Engineer: The target is a BZIP domain-containing protein from Planctomycetia.

Target sequence: MIKVRRRVLRPQSSDAESRRHQRRLQKKQDQLTKERESLKRWMSRLKRAFHAMEKLQSKIARLERQVEQLEVEPTEIAPE

Starting binder: SDDEFERLFERFERLIESGGSPEAIREALRALARFFRREFEETVRELMRVYGMSEEEARRFLRDAFARFFGLAAKLPGPAKEEGRKYREEFKRL

Predicted starting complex, target first:
């Protein structure tokens, strides 16, 4: 009996190439997802810093007004 | 965490709140500017890869964002005002 050329029809070799391709594709997709998440975190940190800077400005402005008000209040010692 | 930006910003924030020396405040802003310069090119590439921005769009977006950060610092009194103005202009031209 003549054996069929299963080696010529080796689905395993084609399957192996397909599996390697799918692994490479999955790794690329995972890397893209990781980069997207990292970028979102970086932009979120910037946004929080903008907000914190605005709060800091408001706090400093308030404190400066309070100090100014205390400096103009009368003292017990009047200059002559 | 090991987030360098957060550490640098928290140091600057504490110095402003506590009334740190002019030199310490300048150093804190210098460190932030150095950090932003170091991160600029890689962040441009990430914006292009992740959001499909053109290189020009990504660069313009980051220049504006980093310049805005120092523009906010320039609204603070004392050495932060002077250094903030300086770095704002530098990042606008980057």
């Amino acid at each position: 009996m003549i054996k069929v050329r299963r080696r010529v029809l080796r689905p395993q070799s084609s399957d192996a190439e397909s599996r390697r391709h799918q692994r490479r594709l999955q790794k690329k997709q995972d890397q893209l997802t990781k980069e997207r998440e990292s970028l979102k975190r970086w932009m979120s940190r910037l946004k929080r810093a903008f907000h914190a800077m605005e709060k800091l400005q408001s706090k400093i402005a308030r404190l400066e007004r309070q100090v100014e008000q205390l400096e103009v209040e009368p003292t017990e010692i009047a200059p002559e | 965490s090991d987030d360098e930006f957060e550490r640098l910003f928290e140091r600057f924030e504490r110095l402003i709140e506590s009334g740190g020396s002019p030199e310490a405040i300048r150093e804190a802003l210098r460190a932030l500017a150095r950090f932003f310069r170091r991160e600029f090119e890689e962040t441009v590439r990430e914006l292009m890869r992740v959001y499909g921005m053109s290189e020009e769009e990504a660069r313009r977006f980051l220049r504006d964002a980093f310049a805005r950060f120092f523009g906010l610092a320039a609204k603070l009194p004392g050495p932060a005002k002077e250094e903030g103005r300086k770095y704002r202009e530098e990042f606008k031209r980057l």

Analyst: Every structure and outcome here is a computed prediction, plausible but unconfirmed by measurement.

Engineer: The first round is D3E+E6Q+F66W. In the binder's first helix, Asp3 has no steady contact, while Glu6 touches target Arg45 and forms a salt bridge with Arg48. Phe66, in the third helix, rests on target Trp42 and Leu46. Is the variant predicted to bind more tightly than the start?

Analyst: No, predicted binding is far weaker, with no reliable pose. Losing the salt bridge or crowding in a larger ring could be responsible, but the edits can't be separated. The starting design remains the baseline.

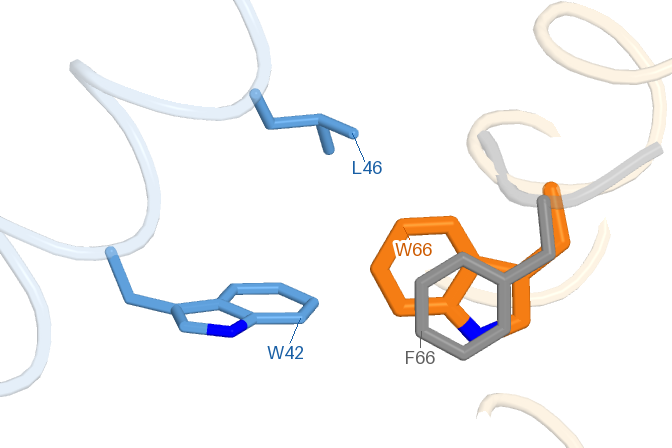
F66W beside target Trp42 and Leu46, with the old side chain gray, the new one orange and target residues blue. Dashes in these pictures mark polar contacts in a single prediction; the text goes by what most predictions agree on, which may be fewer bonds.

Engineer: Binder Val50, in the second helix, sits against target Glu35, Arg36 and Leu39. Does V50S enhance predicted binding?

Analyst: No, it's greatly diminished, and the binder has no clear placement. Serine is small and polar, so it probably fails to cover Leu39 and the carbon stems of the two charged residues.

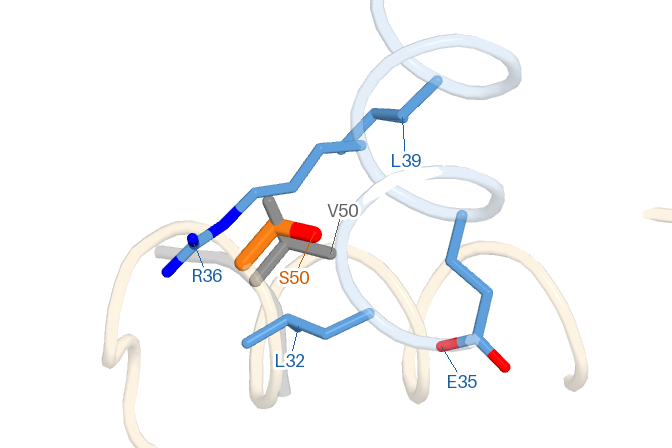
V50S with target Leu32, Glu35, Arg36 and Leu39.

Engineer: Next is E17Q+T43R+A73V. Binder Glu17 touches target Leu56, Thr43 lies against target Trp42 and hydrogen-bonds to it, and Ala73 grazes target Met53. Is this a stronger or weaker binder in the model?

Analyst: Weaker, with an uncertain pose. A long, charged arginine may fit poorly where threonine meets the tryptophan, though either other edit could contribute.

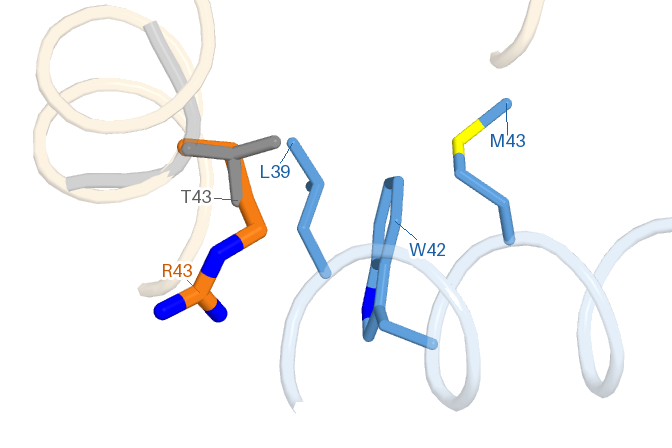
T43R with target Leu39, Trp42 and Met43.

Engineer: Binder Phe9, in the first helix, covers target Ala49, Ala52 and Met53. Is predicted binding lost with F9L?

Analyst: Yes, it declines sharply, and no dependable complex emerges. Two alanines leave a shallow space on the target helix, which a broad ring likely fills better than leucine does.

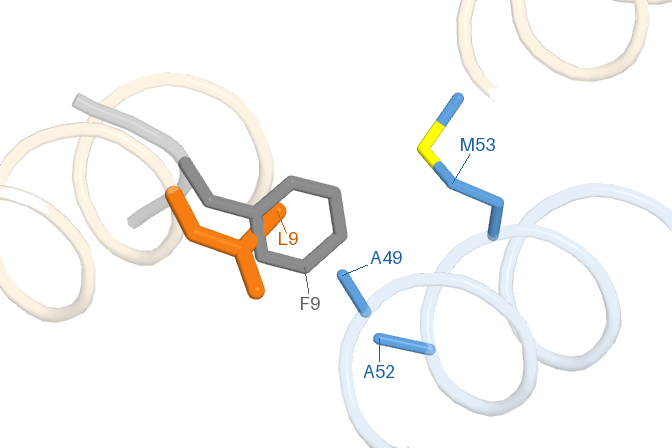
F9L with target Ala49, Ala52 and Met53.

Engineer: Leu72, in the binder's third helix, meets target Phe50, Met53 and Glu54. Is modelled binding better after L72V, or not?

Analyst: It's worse, and the pose is unresolved. Valine stays nonpolar, but it probably lacks the reach, and its branching next to the backbone suits a helix less well.

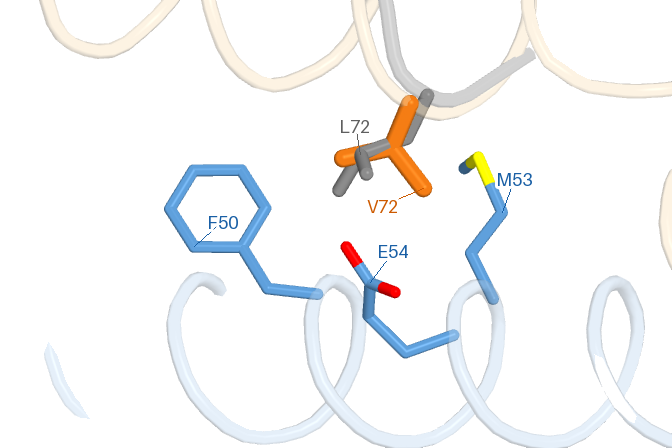
L72V with target Phe50, Met53 and Glu54.

Engineer: F5M+L47F+L72E changes that leucine again, along with binder Phe5, which touches target Trp42, Arg45, Leu46 and Ala49, and binder Leu47, which touches target Leu39. Should I prioritize it when choosing binders to make?

Analyst: No, deprioritize it; predicted binding falls steeply, without a trustworthy pose. Glutamate would put a charge beside target Phe50 and near the like-charged Glu54. That is a plausible cost, but two other nonpolar contacts change with it.

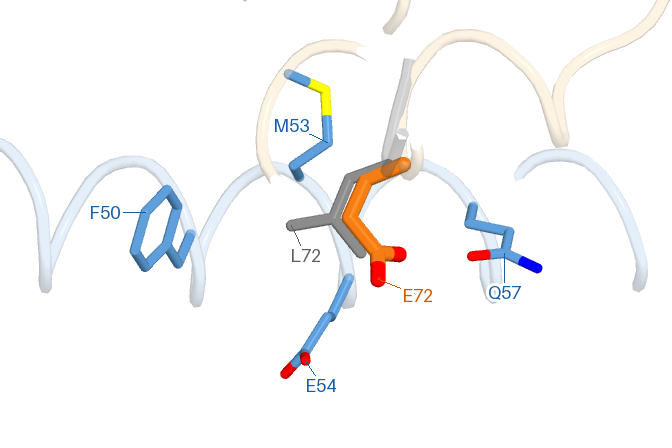
L72E, overlaid on the baseline pose, with target Phe50, Met53, Glu54 and Gln57.

Engineer: F9L+V50A+K75E revisits the binder's ring over target Ala49, Ala52 and Met53 and its valine by target Leu39. It also replaces Lys75, which leans on target Gln57. Does the model have it binding more tightly than the baseline?

Analyst: No, far more weakly, with no settled arrangement. F9L alone already causes a large predicted loss, so this says little about the other two edits.

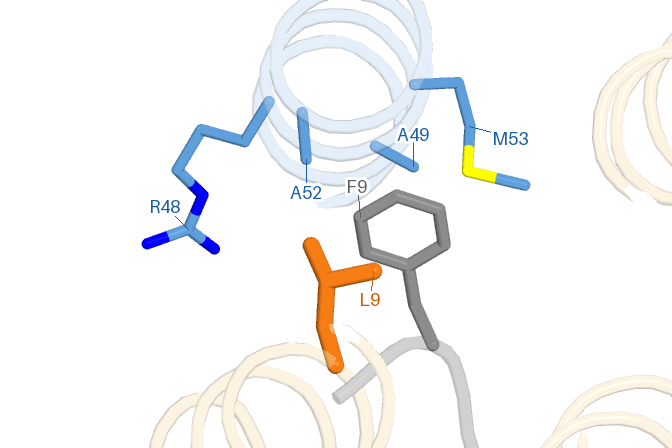
F9L with target Arg48, Ala49, Ala52 and Met53.

Engineer: Binder Phe35, in the second helix, lies against target Trp42. Is computed binding enhanced by F35I?

Analyst: No, it's diminished, and the docking is uncertain. Isoleucine is just as nonpolar, which suggests that the size or flat face of the ring matters beside the tryptophan.

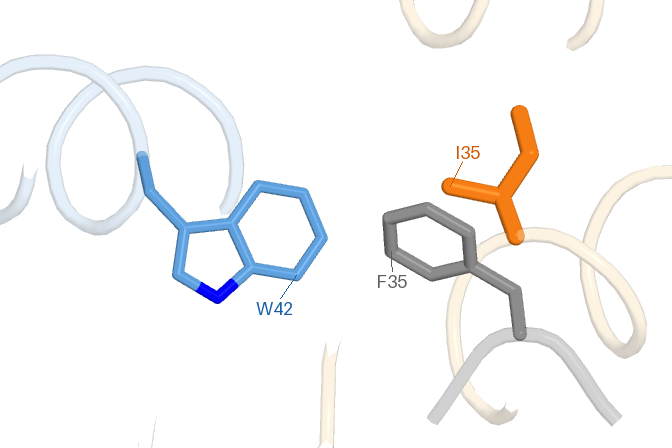
F35I with target Trp42.

Engineer: Now E13Q+K75Y+L76Q. Binder Glu13 brushes target Ala52 and Leu56, and Lys75 meets target Gln57. Leu76, in the loop after the third helix, touches target Leu56 and Gln57. Is the prediction stronger or weaker than the baseline?

Analyst: Much weaker, and no pose is convincing. Putting a polar amide against target Leu56 may spoil a nonpolar contact, although L76Q isn't tested separately.

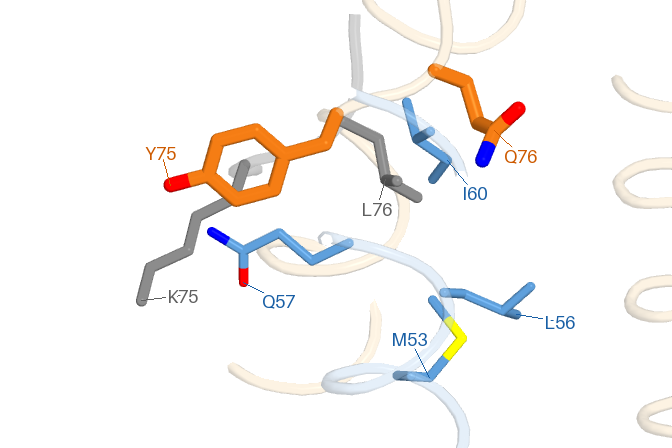
L76Q and K75Y with target Met53, Leu56, Gln57 and Ile60.

Engineer: L76F changes only that loop leucine, next to target Leu56 and Gln57. Is predicted binding lost?

Analyst: No, it's gained, by a wide margin. Phe76 keeps both contacts and also reaches target Met53 and Ile60, while binder Phe12 loses touch with Met53. The larger ring seems to span this mostly nonpolar patch more fully. This variant becomes the baseline.

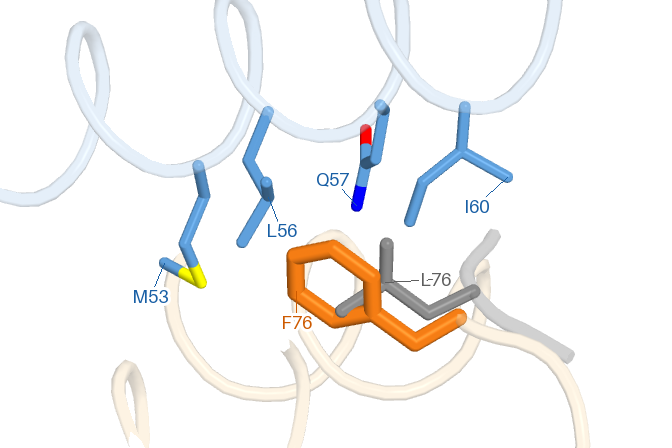
L76F with target Met53, Leu56, Gln57 and Ile60.

Engineer: On that baseline comes E6D+L72F+K75E. Binder Glu6 now forms salt bridges with target Arg45 and Arg48. Leu72 rests on target Phe50 and Met53, with a backbone hydrogen bond to Gln57, which binder Lys75 also touches. Is predicted binding better, or not?

Analyst: It's much worse, with no reliable placement. Aspartate may be too short to reach the arginines, the ring at 72 may be too bulky, or the charge reversal at 75 may cost something. This round can't tell them apart.

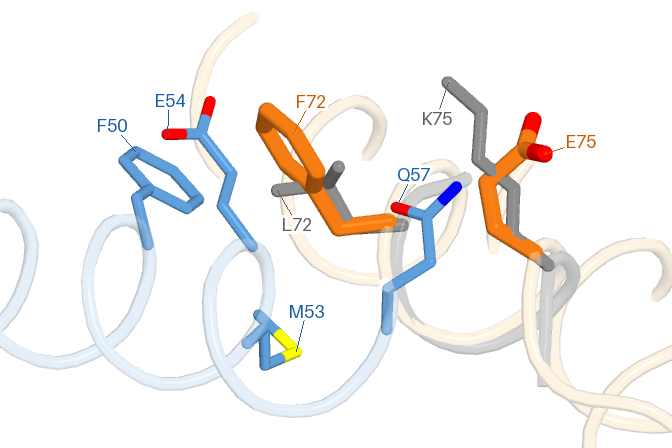
L72F and K75E with target Phe50, Met53, Glu54 and Gln57.

Engineer: F66K replaces the binder ring that sits on target Trp42 and Leu46. Should I prioritize it?

Analyst: No; predicted binding drops heavily and the pose becomes doubtful. Lysine likely gives up close packing and brings a charge into a nonpolar site. The earlier variant with tryptophan here also fares badly, so phenylalanine may be the right size, though that variant carries other edits.

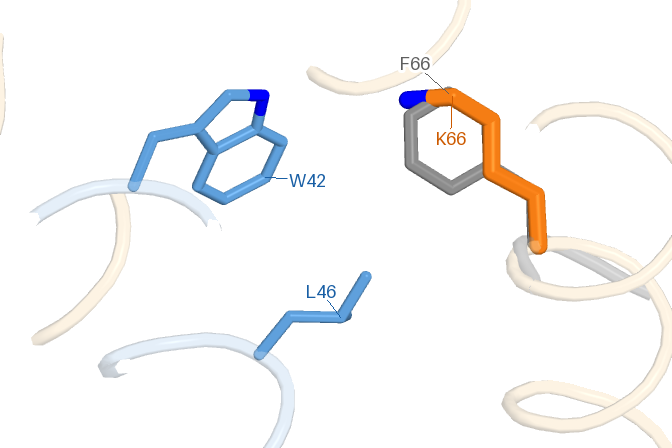
F66K, overlaid on the baseline pose, with target Trp42 and Leu46.

Engineer: V50I returns to the binder valine against target Glu35, Arg36 and Leu39. Is it expected to bind more tightly?

Analyst: No, predicted binding is essentially unchanged. Ile50 touches the same three residues. Taken with the serine result, this suggests the site needs a branched nonpolar group but gains nothing from an extra carbon. The baseline keeps valine.

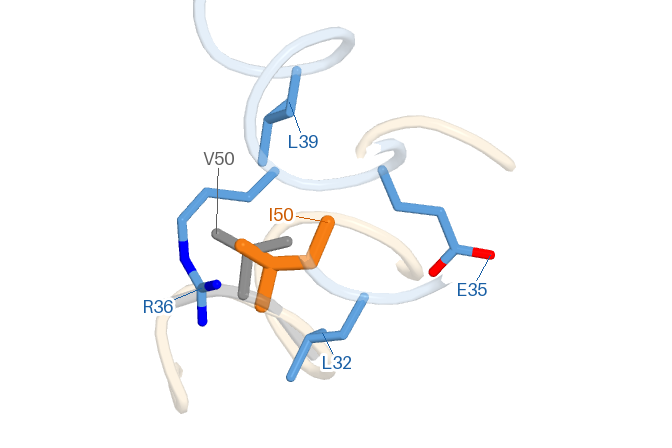
V50I with target Leu32, Glu35, Arg36 and Leu39.

Engineer: In E46M+F69S+K75R, binder Glu46 starts against target Leu39, Phe69 against target Phe50 and Met53, and Lys75 against target Gln57. Is modelled binding enhanced?

Analyst: No, it's severely diminished, and the model can't place the binder with confidence. Shrinking Phe69 to serine would leave a gap beside two large nonpolar residues. That makes it the likeliest cause, though it isn't isolated.

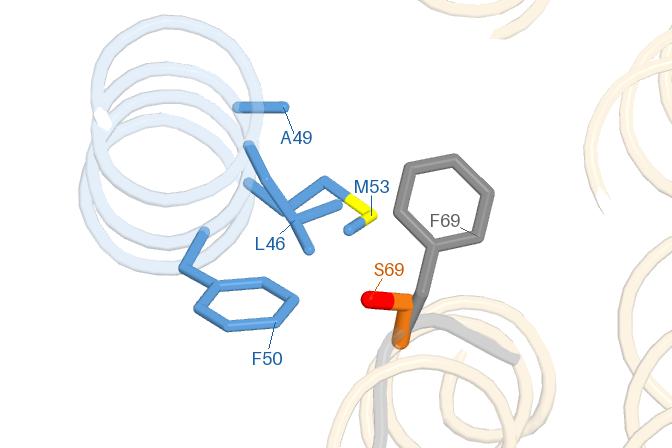
F69S, overlaid on the baseline pose, with target Leu46, Ala49, Phe50 and Met53.

Engineer: E13Y+F35I+A73N alters binder Glu13, just within reach of target Ala52 and Leu56, Phe35 on target Trp42, and Ala73 at the edge of target Met53. Stronger or weaker, by prediction?

Analyst: Far weaker, with no credible pose. F35I is unfavorable alone on the starting design and probably contributes. A bulky tyrosine or a polar asparagine could add to the loss.

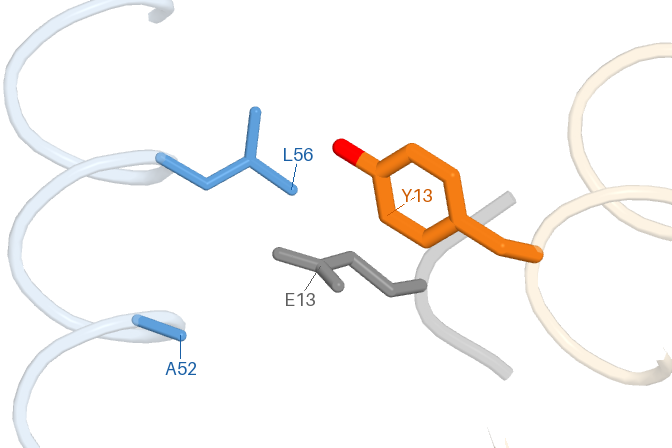
E13Y, overlaid on the baseline pose, with target Ala52 and Leu56.

Engineer: F5R+F69M+F76Y changes three binder rings. Phe5 touches target Trp42, Arg45, Leu46 and Ala49; Phe69 touches Phe50 and Met53; and Phe76 spans Met53, Leu56, Gln57 and Ile60. Is predicted binding lost?

Analyst: Yes, it falls a long way, leaving the pose undetermined. Arginine at 5 might be repelled by target Arg45, methionine offers less flat surface, and tyrosine brings a hydroxyl to a mostly nonpolar patch. Any of these could matter.

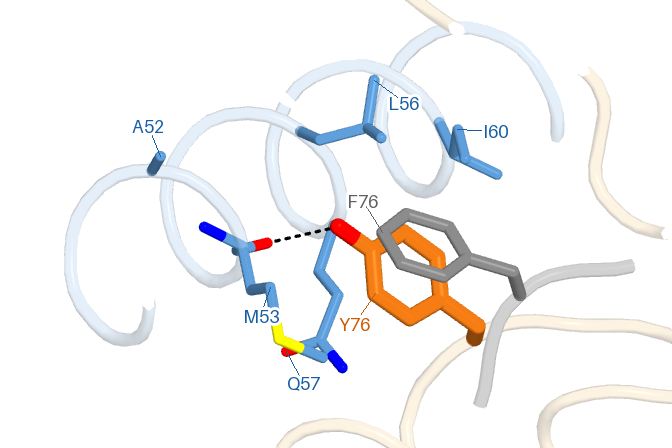
F76Y with target Ala52, Met53, Leu56, Gln57 and Ile60.

Engineer: Next is D2L+E13M+E46L. Binder Asp2 has a backbone hydrogen bond with target Arg45, Glu13 skims target Ala52 and Leu56, and Glu46 touches target Leu39. Is computed binding better, or not?

Analyst: Better, yes. Leu2 lies against target Arg41, Trp42 and Arg45, Met13 settles on Ala52, Met53 and Leu56, and the binder's Leu46 covers Glu35 as well as Leu39. Binder Leu72 also regains target Glu54. Meanwhile, binder Phe5 and Phe36 lose contact with the target's Leu46, and Glu6 loses its salt bridge to target Arg48.

Trading three acids for nonpolar side chains probably buries more surface around the rim, though no single edit can be credited. All three carry forward into the new baseline.

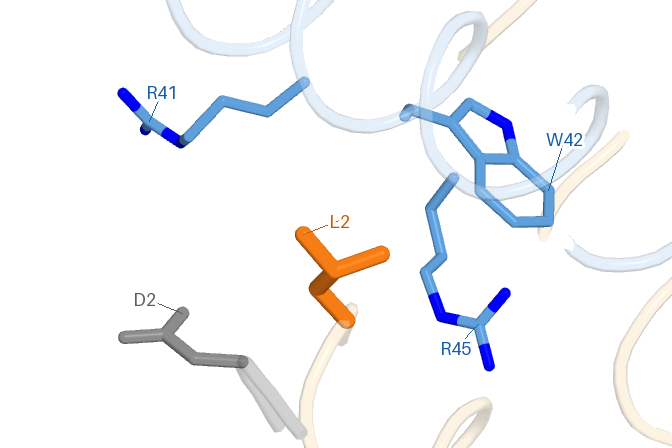
D2L with target Arg41, Trp42 and Arg45.

Engineer: In F36H+L46R+K75I, binder Phe36 starts on target Trp42, the binder's Leu46 on target Glu35 and Leu39, and Lys75 now only grazes target Gln57. Should I prioritize this one?

Analyst: No, deprioritize it; predicted binding falls. His36 leaves Trp42 and only brushes the target's Leu46. Arg46 keeps Leu39 but forms no salt bridge with Glu35, and Ile75 rests on Gln57.

Elsewhere, binder Tyr51 gains target Met43 and Phe69 gains target Leu46. However, binder Phe5 loses target Trp42, Thr43 loses its hydrogen bond to that tryptophan, and Arg68 loses a salt bridge with target Glu54. A looser hold on Trp42 may explain the decline, whichever edit causes it.

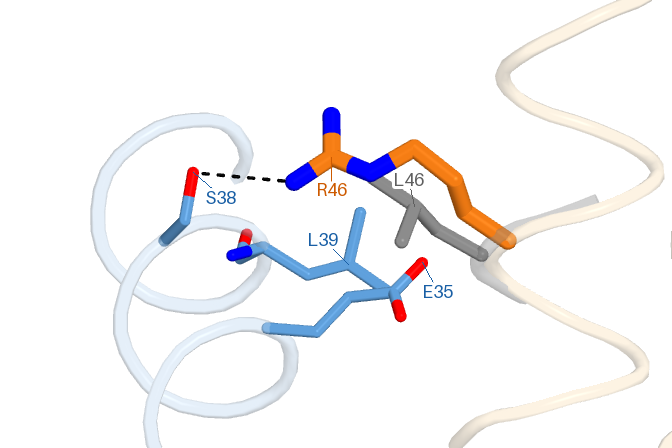
L46R with target Glu35, Ser38 and Leu39.

Engineer: Binder Ala65, in the third helix, lightly touches target Leu46 and Phe50. Is A65V predicted to bind more tightly than the baseline?

Analyst: No, predicted binding is essentially unchanged. Val65 sits against Phe50, and binder Phe5 and Phe36 recover the target's Leu46, but Phe66 loses it. The packing seems to be redistributed without a net gain, so alanine stays.

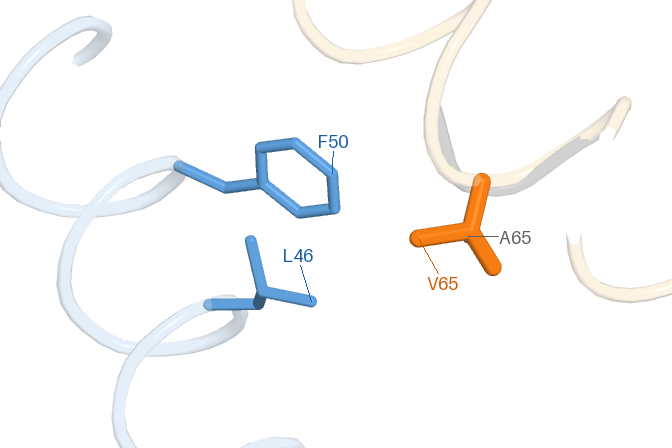
A65V with target Leu46 and Phe50.

Engineer: Which design comes out best overall?

Analyst: The one carrying D2L+E13M+E46L+L76F. It has a confidently modelled interface and is predicted to bind far better than the start.

Final binder: SLDEFERLFERFMRLIESGGSPEAIREALRALARFFRREFEETVRLLMRVYGMSEEEARRFLRDAFARFFGLAAKFPGPAKEEGRKYREEFKRL

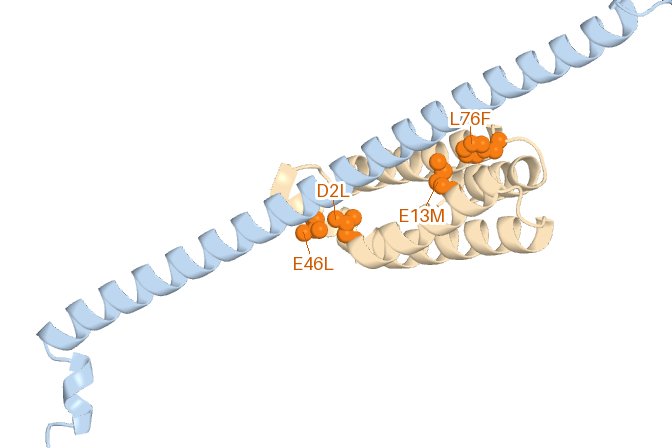
The whole final complex, with the target pale blue, the binder pale orange and side chains that differ from the start shown as orange spheres.

Engineer: What does this target want from a binder?

Analyst: The predictions favor close nonpolar cover along one face of its helix, from Leu39 to Ile60. Near target Leu39, binder position 50 suits valine or isoleucine, alongside Leu46, Leu47 and Tyr51. Target Trp42 is surrounded by binder Phe5, Phe35, Phe36 and Phe66, plus Leu2 and the hydrogen-bonding Thr43. Further along, binder Phe9 covers target Ala49 and Ala52, while Phe69 and Leu72 meet target Phe50 and Met53. Phe76 reaches from target Met53 to Ile60 and gives the clearest single predicted gain.

At the rim, the model favors nonpolar residues at binder positions 2, 13 and 46, at least as a set. Binder Glu6, Arg49 and Arg68 pair with target Arg45, Glu35 and Glu54 respectively, though their separate value is untested.

The predictions argue against shrinking binder Phe9, Phe35 or Leu72, even to other nonpolar residues, and against serine at 50 or lysine at 66. Extra bulk appears useful where it reaches further across the nonpolar face, as at 76, and brings no expected benefit at 50 or 65.